The target is a secretion system C-terminal sorting domain-containing protein from Lewinellaceae.

Target sequence: MFTLLLSLILSTGAPAIELPNPDAEPLITRSVVYDDRIELTVANLEKERTLIRLLDYETEAVHFAQRIDDHNGYTIHLSLEKLPKGRYVISVQKGDTERQQIVKKTDVGIICSGWK

Starting binder sequence: MRLTVQETDDGWSARIRFPDEEPSRDEILEIFFKALYEYVEDEDEDVEFRLRKIEQRRDKNGDFYAYIYAERYPAQ

Predicted complex (target, then binder):
Amino acid sequence: MFTLLLSLILSTGAPAIELPNPDAEPLITRSVVYDDRIELTVANLEKERTLIRLLDYETEAVHFAQRIDDHNGYTIHLSLEKLPKGRYVISVQKGDTERQQIVKKTDVGIICSGWK
Amino acid sequence: MRLTVQETDDGWSARIRFPDEEPSRDEILEIFFKALYEYVEDEDEDVEFRLRKIEQRRDKNGDFYAYIYAERYPAQ
């Protein structure tokens, strides 16, 4: 994350420099787990409307949804405490870009996939 | 005791909090692999693991933490 952000900073306003110029700034997502709660941080939102959802993996039922407007970064806490054991999906959608993470709640804790 | 597992690009990293006593290495690995096998079974993948690192720390409050890093071992 830090290296990617540094690359973005270095590419600003310097087209004559040999640095790579990425065509798209990626949607940045990061999860940190505390007990049955997930601290989700999203960044590089460019103040675009962003939809955060917690979905049931099997049924796609929406357990939580929050819309974010006029922010470049945002942190939200998702609680799985009252949810049954099973698989869930965290979905972050910024415009046409979406990233997802599978989260499995078990008897002993939480397992998170990579972001896709 | 509380377990967190995070899949990484190369495998899985994990943290286990032990509130009572310092855990043995065997206990740490048993907890980690039980959780990981349940997870990979749900994903219907035939995955082998290579244990890369196991580390124990005690924080300022006296809690014991174990940190595990395992790499995915690709099939030939």
């Amino acid at each position: 994350m830090f290296t990617l952000l540094l690359s973005l900073i270095l590419s600003t306003g310097a087209p004559a420099i040999e640095l790579p110029n990425p065509d798209a700034e990626p949607l940045i997502t990061r999860s940190v787990v505390y007990d049955d709660r997930i601290e989700l941080t999203v960044a590089n939102l460019e103040k675009e409307r962003t939809l955060i959802r917690l979905l049931d993996y099997e049924t796609e039922a929406v357990h939580f949804a929050q819309r974010i407007d006029d922010h470049n970064g945002y942190t939200i806490h998702l609680s799985l405490e009252k949810l049954p054991k099973g698989r869930y999906v965290i979905s972050v959608q910024k415009g046409d870009t979406e990233r997802q993470q599978i989260v499995k709640k078990t008897d002993v804790g939480i397992i998170c996939s990579g972001w896709k | 005791m509380r377990l967190t597992v995070q899949e990484t690009d190369d495998g899985w990293s994990a943290r286990i909090r032990f509130p009572d006593e310092e855990p043995s290495r065997d206990e740490i690995l048993e907890i980690f692999f039980k959780a990981l096998y349940e997870y990979v079974e749900d994903e219907d993948e035939d995955v082998e693991f290579r244990l890369r690192k196991i580390e124990q720390r005690r924080d300022k409050n006296g809690d014991f933490y174990a940190y595990i890093y395992a790499e995915r071992y690709p099939a030939q």

Nothing here was measured: every structure and every effect on binding is a computed prediction.

The first trial is L3I. The binder's L3, in its first strand, makes backbone hydrogen bonds with target V108 and I110 and rests against V108. The predicted call is reduced binding. The variant has no reliable pose, so the cause is unclear, though isoleucine's branch near the backbone may fit less easily here.

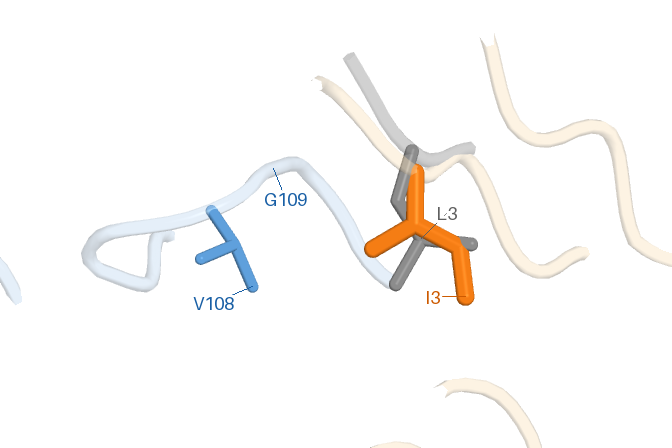
L3I near target V108 and G109, with the old side chain gray, the new one orange and target residues blue. Only one of the repeated predictions is pictured each time, with dashes for its possible hydrogen bonds; the description keeps to bonds found in a majority of the models.

Next come Q6R and R15L. The binder's Q6 hydrogen-bonds to the backbone of target S113, while R15, on the second strand, grazes target V33. Together, the substitutions severely compromise predicted affinity. No dependable pose emerges, and neither can be blamed alone.

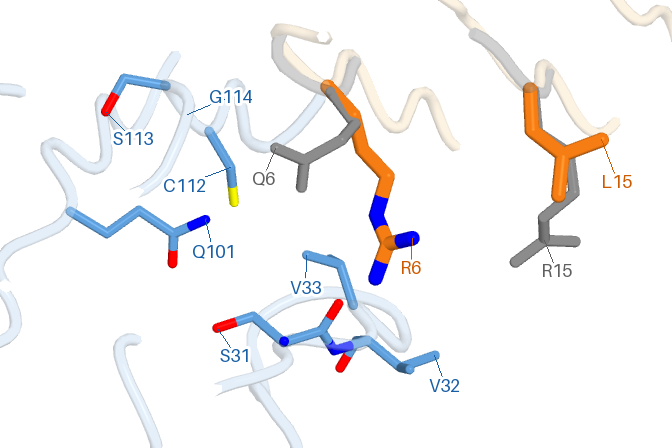
Q6R and R15L, overlaid on the earlier pose, with target S31, V33 and S113.

M1R changes the binder's first residue, which lies against target V108. Set against the running best, this variant is predicted to be a much weaker binder. Its placement is uncertain, but a charged side chain plausibly makes a poor partner for valine.

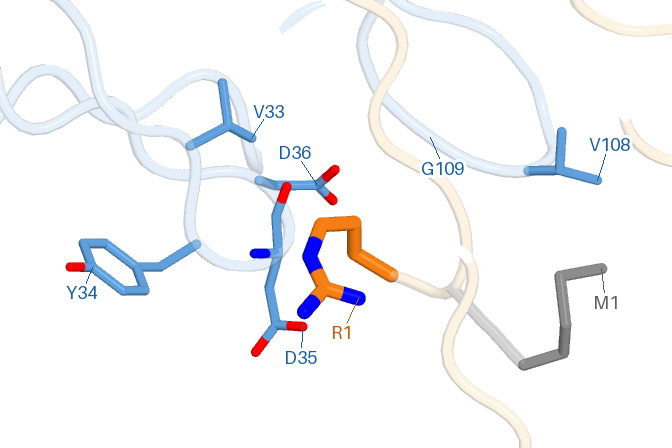
M1R, overlaid on the earlier pose, with target D35, D36 and V108.

E7M arrives with E38R. The binder's E7 pairs its backbone with target C112 and touches S113; E38, on the first helix, makes a backbone hydrogen bond to target K104. The prediction is sharply reduced binding, with no trustworthy pose. Arginine might repel K104, but the loss could equally come from position 7.

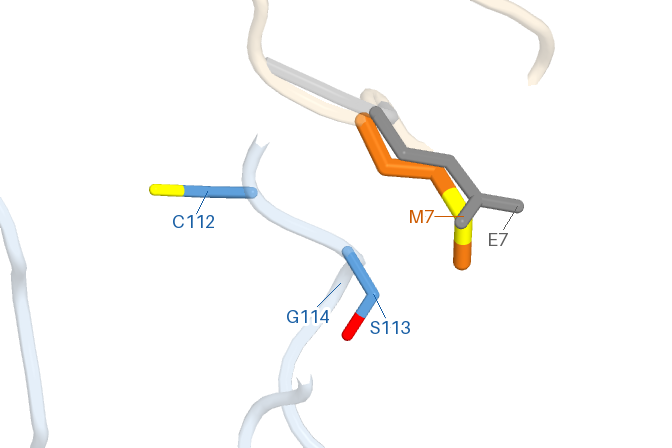
E7M, overlaid on the earlier pose, with target C112, S113 and G114.

R2Y and V5K both alter the first strand. The binder's R2 forms a salt bridge with target D36 and touches V108 and G109. Its V5 pairs with the backbone of target I110 and C112 and sits against I111. Predicted affinity is badly compromised, and the pose is unresolved. Removing the salt bridge or putting a charge beside I111 could each be costly.

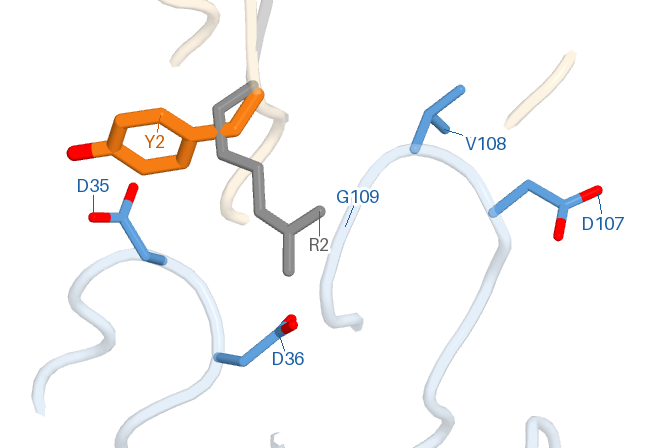
R2Y, overlaid on the earlier pose, with target D35, D36 and V108.

Y39F removes a hydroxyl from the binder's helix, where Y39 contacts target K104 and I111. The variant is a stronger predicted binder and becomes the running best. F39 keeps those contacts, adds target R87, I102 and S113, and makes a backbone hydrogen bond to R87. Without the hydroxyl, the ring probably settles more easily against this partly hydrophobic patch.

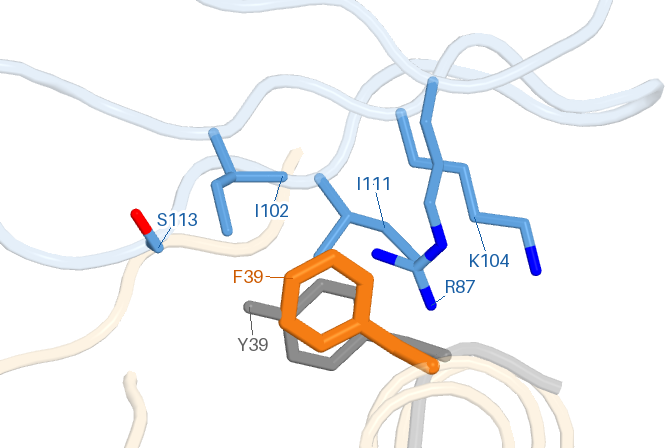
Y39F with target R87, I102, K104, I111 and S113.

A35Y enlarges a helix residue that only brushes target I111. The computed call is enhanced binding, and the substitution is carried forward. The binder's Y35 lies against target T106 and V108 and hydrogen-bonds to D107. It seems to cover surface that alanine cannot reach, outweighing the salt bridges lost from binder D42 and E43.

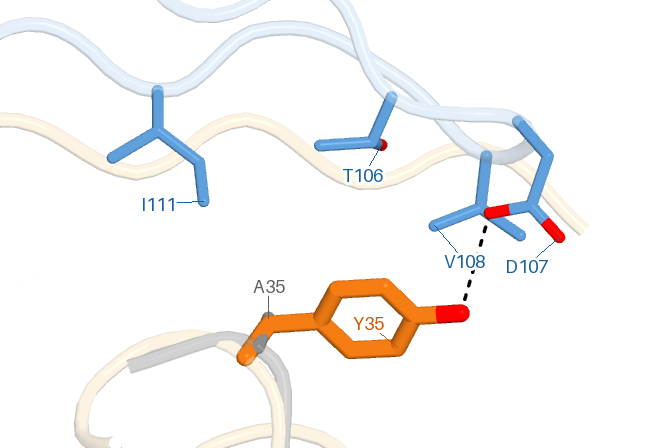
A35Y with target T106, D107, V108 and I111.

F39Y restores the hydroxyl to the binder ring that touches target R87, I102, K104, I111 and S113. Modelled affinity is compromised, so F39 stays. Tyrosine retreats to K104 and I111, supporting the idea that the hydroxyl obstructs a closer fit.

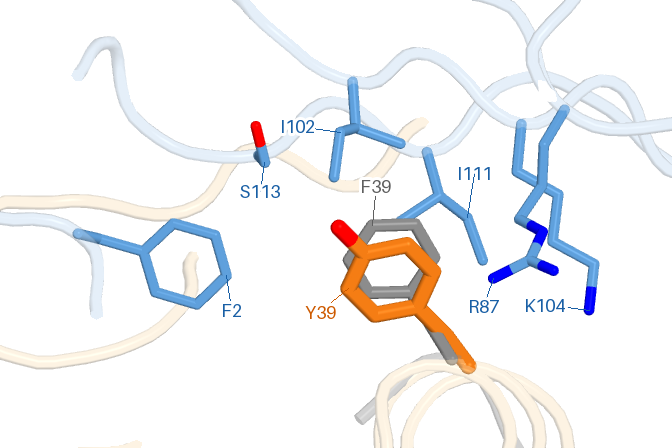
F39Y with target R87, I102, K104, I111 and S113.

V5I comes with F49L. The binder's V5 pairs with target I110 and C112 and touches I111, while F49, on the third strand, has no lasting target contact. This variant is predicted to bind more strongly, and both substitutions are kept. I5 has the same partners and L49 still has none, but binder E43 now hydrogen-bonds to target Y57 and forms a salt bridge with R87. A snugger fit at I111 or a shift within the binder could be responsible.

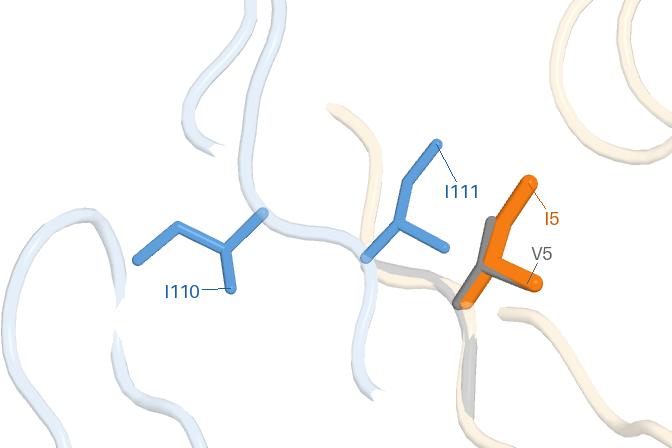
V5I with target I110 and I111.

E7T shortens a binder residue that pairs with target C112, touches S113 and G114, and hydrogen-bonds to the G114 backbone. The prediction is reduced binding. T7 keeps the strand pairing but hydrogen-bonds to the C112 backbone in place of G114, and binder F39 loses target R87 and I102. Glutamate's longer reach may help keep the binder seated.

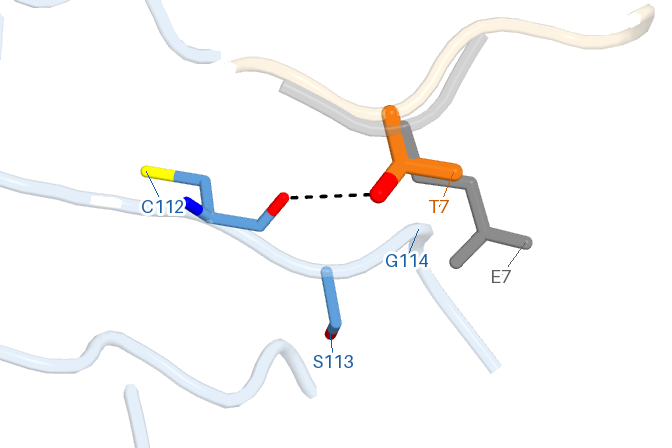
E7T with target C112, S113 and G114.

M1L and E43L are tried together. The binder's M1 touches target V108, and E43 has its hydrogen bond to target Y57 and salt bridge with R87. Predicted affinity is about conserved, and neither is adopted. L1 still touches V108, while L43 rests against Y57 and I102. Hydrophobic contact may make up for the lost polar bonds.

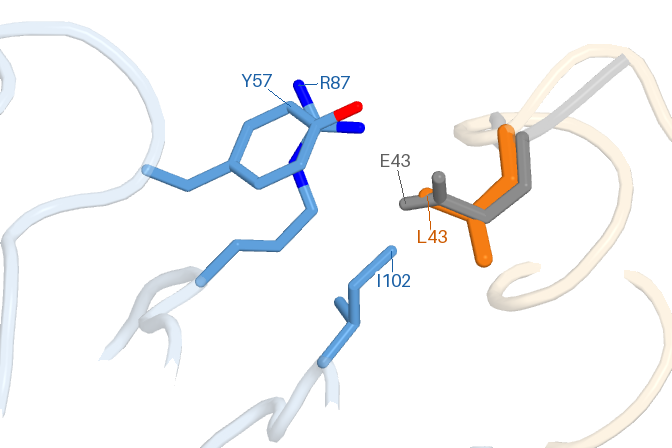
E43L with target Y57, R87 and I102.

R15K swaps one positive residue for another where the binder's arginine now hydrogen-bonds to the backbone of target V33. The variant is predicted to be a roughly equivalent binder, and R15 stays. Lysine makes no persistent target contact, suggesting that this hydrogen bond contributes little.

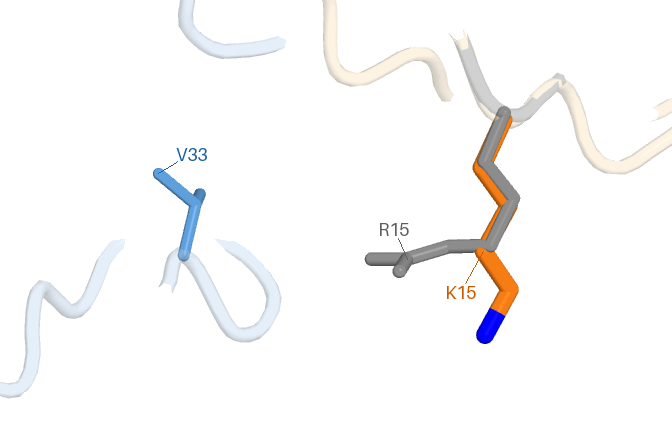
R15K with target V33.

Y35W and D42W place tryptophans on the helix. At this point the binder's Y35 touches target V108, and D42 forms a salt bridge with target R87. The computed call is reduced binding. W35 reaches T106, V108 and I111, and W42 lies against R87, but the salt bridge is gone and binder E43 loses its hydrogen bond to Y57. The added bulk may not repay those losses, though either tryptophan could be at fault.

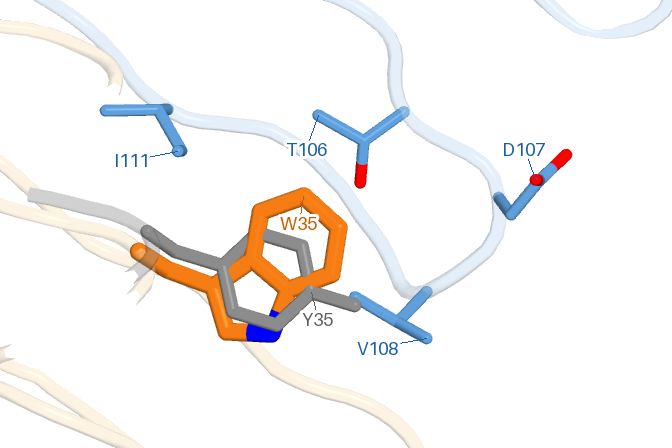
Y35W with target T106, D107, V108 and I111.

Q6M is paired with D42E. The binder's Q6 now hydrogen-bonds to the backbone of target S31, and D42 has its salt bridge with R87. Predicted affinity improves, making this the running best. M6 nestles against target S31 and C112, while E42 forms a salt bridge with K104 and a backbone hydrogen bond to R87. Methionine's nonpolar contact, glutamate's extra length or both may explain the gain.

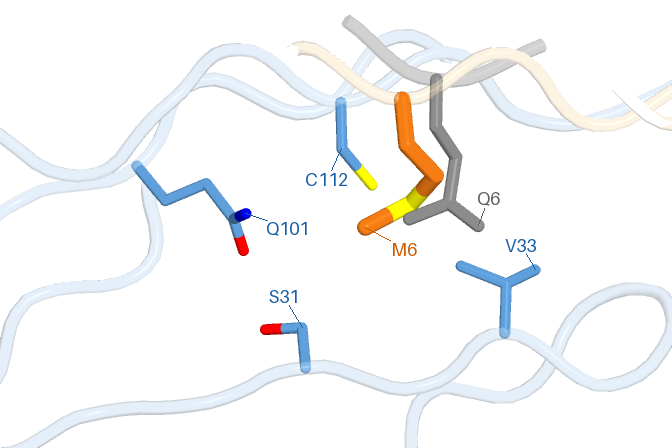
Q6M with target S31, V33, Q101 and C112.

L3V accompanies F39R. The binder's L3 pairs with target V108 and I110, and F39 contacts target I102, K104, I111 and S113. The variant is a far weaker predicted binder. V3 keeps leucine's contacts, but R39 loses I102 and K104, and binder E43 lets go of Y57, R87 and I102. Arginine near the positive K104 and R87 is the likelier culprit, although the earlier L3I result leaves valine under suspicion too.

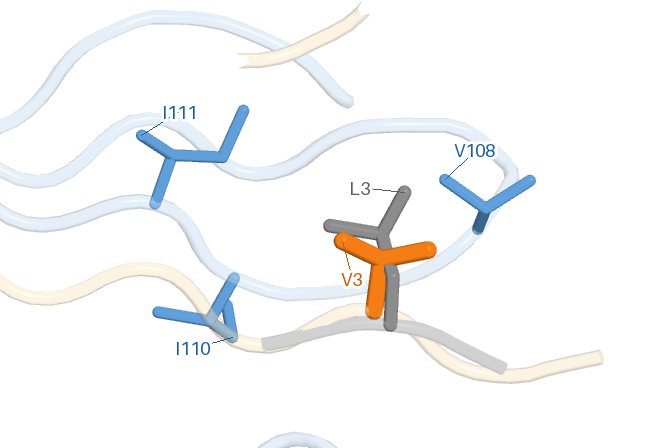
L3V with target V108, I110 and I111.

T4I changes a binder strand residue that leans on target V33. The prediction is essentially no effect on binding, so T4 stays. Isoleucine touches the same valine, suggesting that either branched side chain will serve.

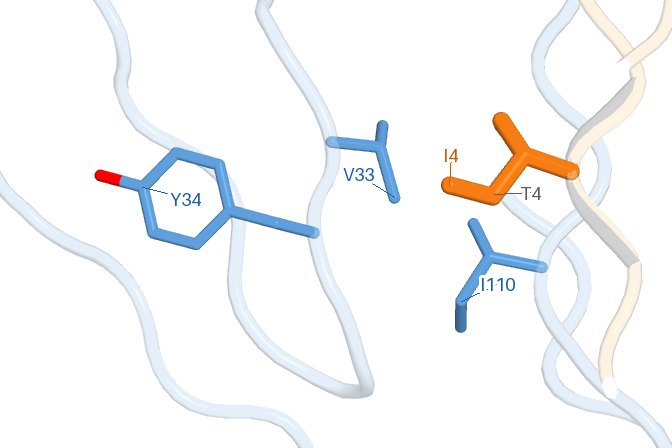
T4I with target V33, Y34 and I110.

E21P alters a binder loop with no stable target contact at that position. Modelled affinity is about conserved, and the substitution is not kept. Proline also stays clear of the target, which probably explains the lack of effect.

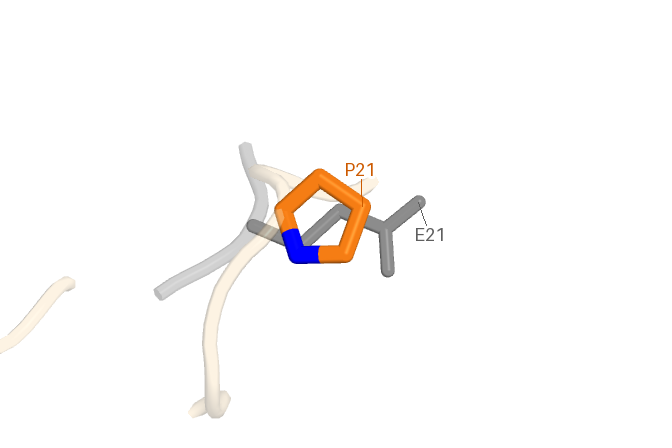
E21P, with no target residue close enough to be drawn.

The best design overall carries V5I, Q6M, A35Y, Y39F, D42E and F49L. It is predicted to bind far better than the starting design, and its modelled interface is confident.

Final binder sequence: MRLTIMETDDGWSARIRFPDEEPSRDEILEIFFKYLYEFVEEEDEDVELRLRKIEQRRDKNGDFYAYIYAERYPAQ

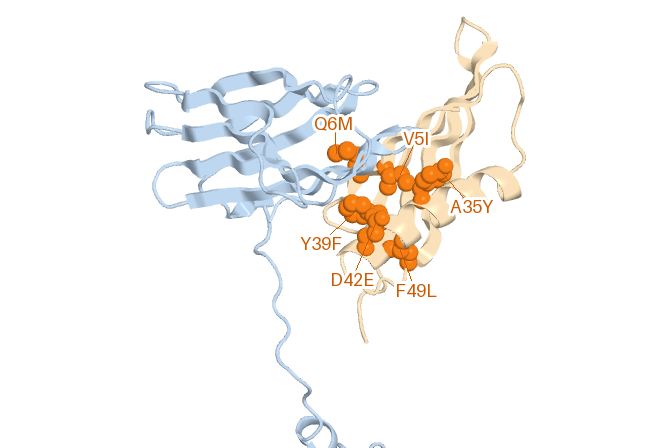
The final complex, with the target pale blue, the binder pale orange and side chains that differ from the start as orange spheres.

Against this target, the predictions favor a binder strand whose positions 3, 5 and 7 pair with the backbone of target V108, I110 and C112. The preferred design has nonpolar side chains at 1 and 3 against V108, isoleucine at 5 against I111 and methionine at 6 by S31 and C112. It keeps arginine at 2 for target D36 and glutamate at 7 to reach G114.

On the binder's helix, the predictions favor tyrosine at 35 over target V108 and phenylalanine at 39 against I102, K104 and I111. Glutamates at 42 and 43 complement target K104 and R87, although leucine at 43 appears tolerable. Binder positions 4, 15 and 21 accept the substitutions tried there alone.

The predictions argue against arginine at binder position 1, isoleucine at 3, threonine at 7 and tyrosine at 39. New positive charges at 5, 6, 38 or 39 and tryptophans at 35 and 42 also look risky, though each was tried only alongside another substitution.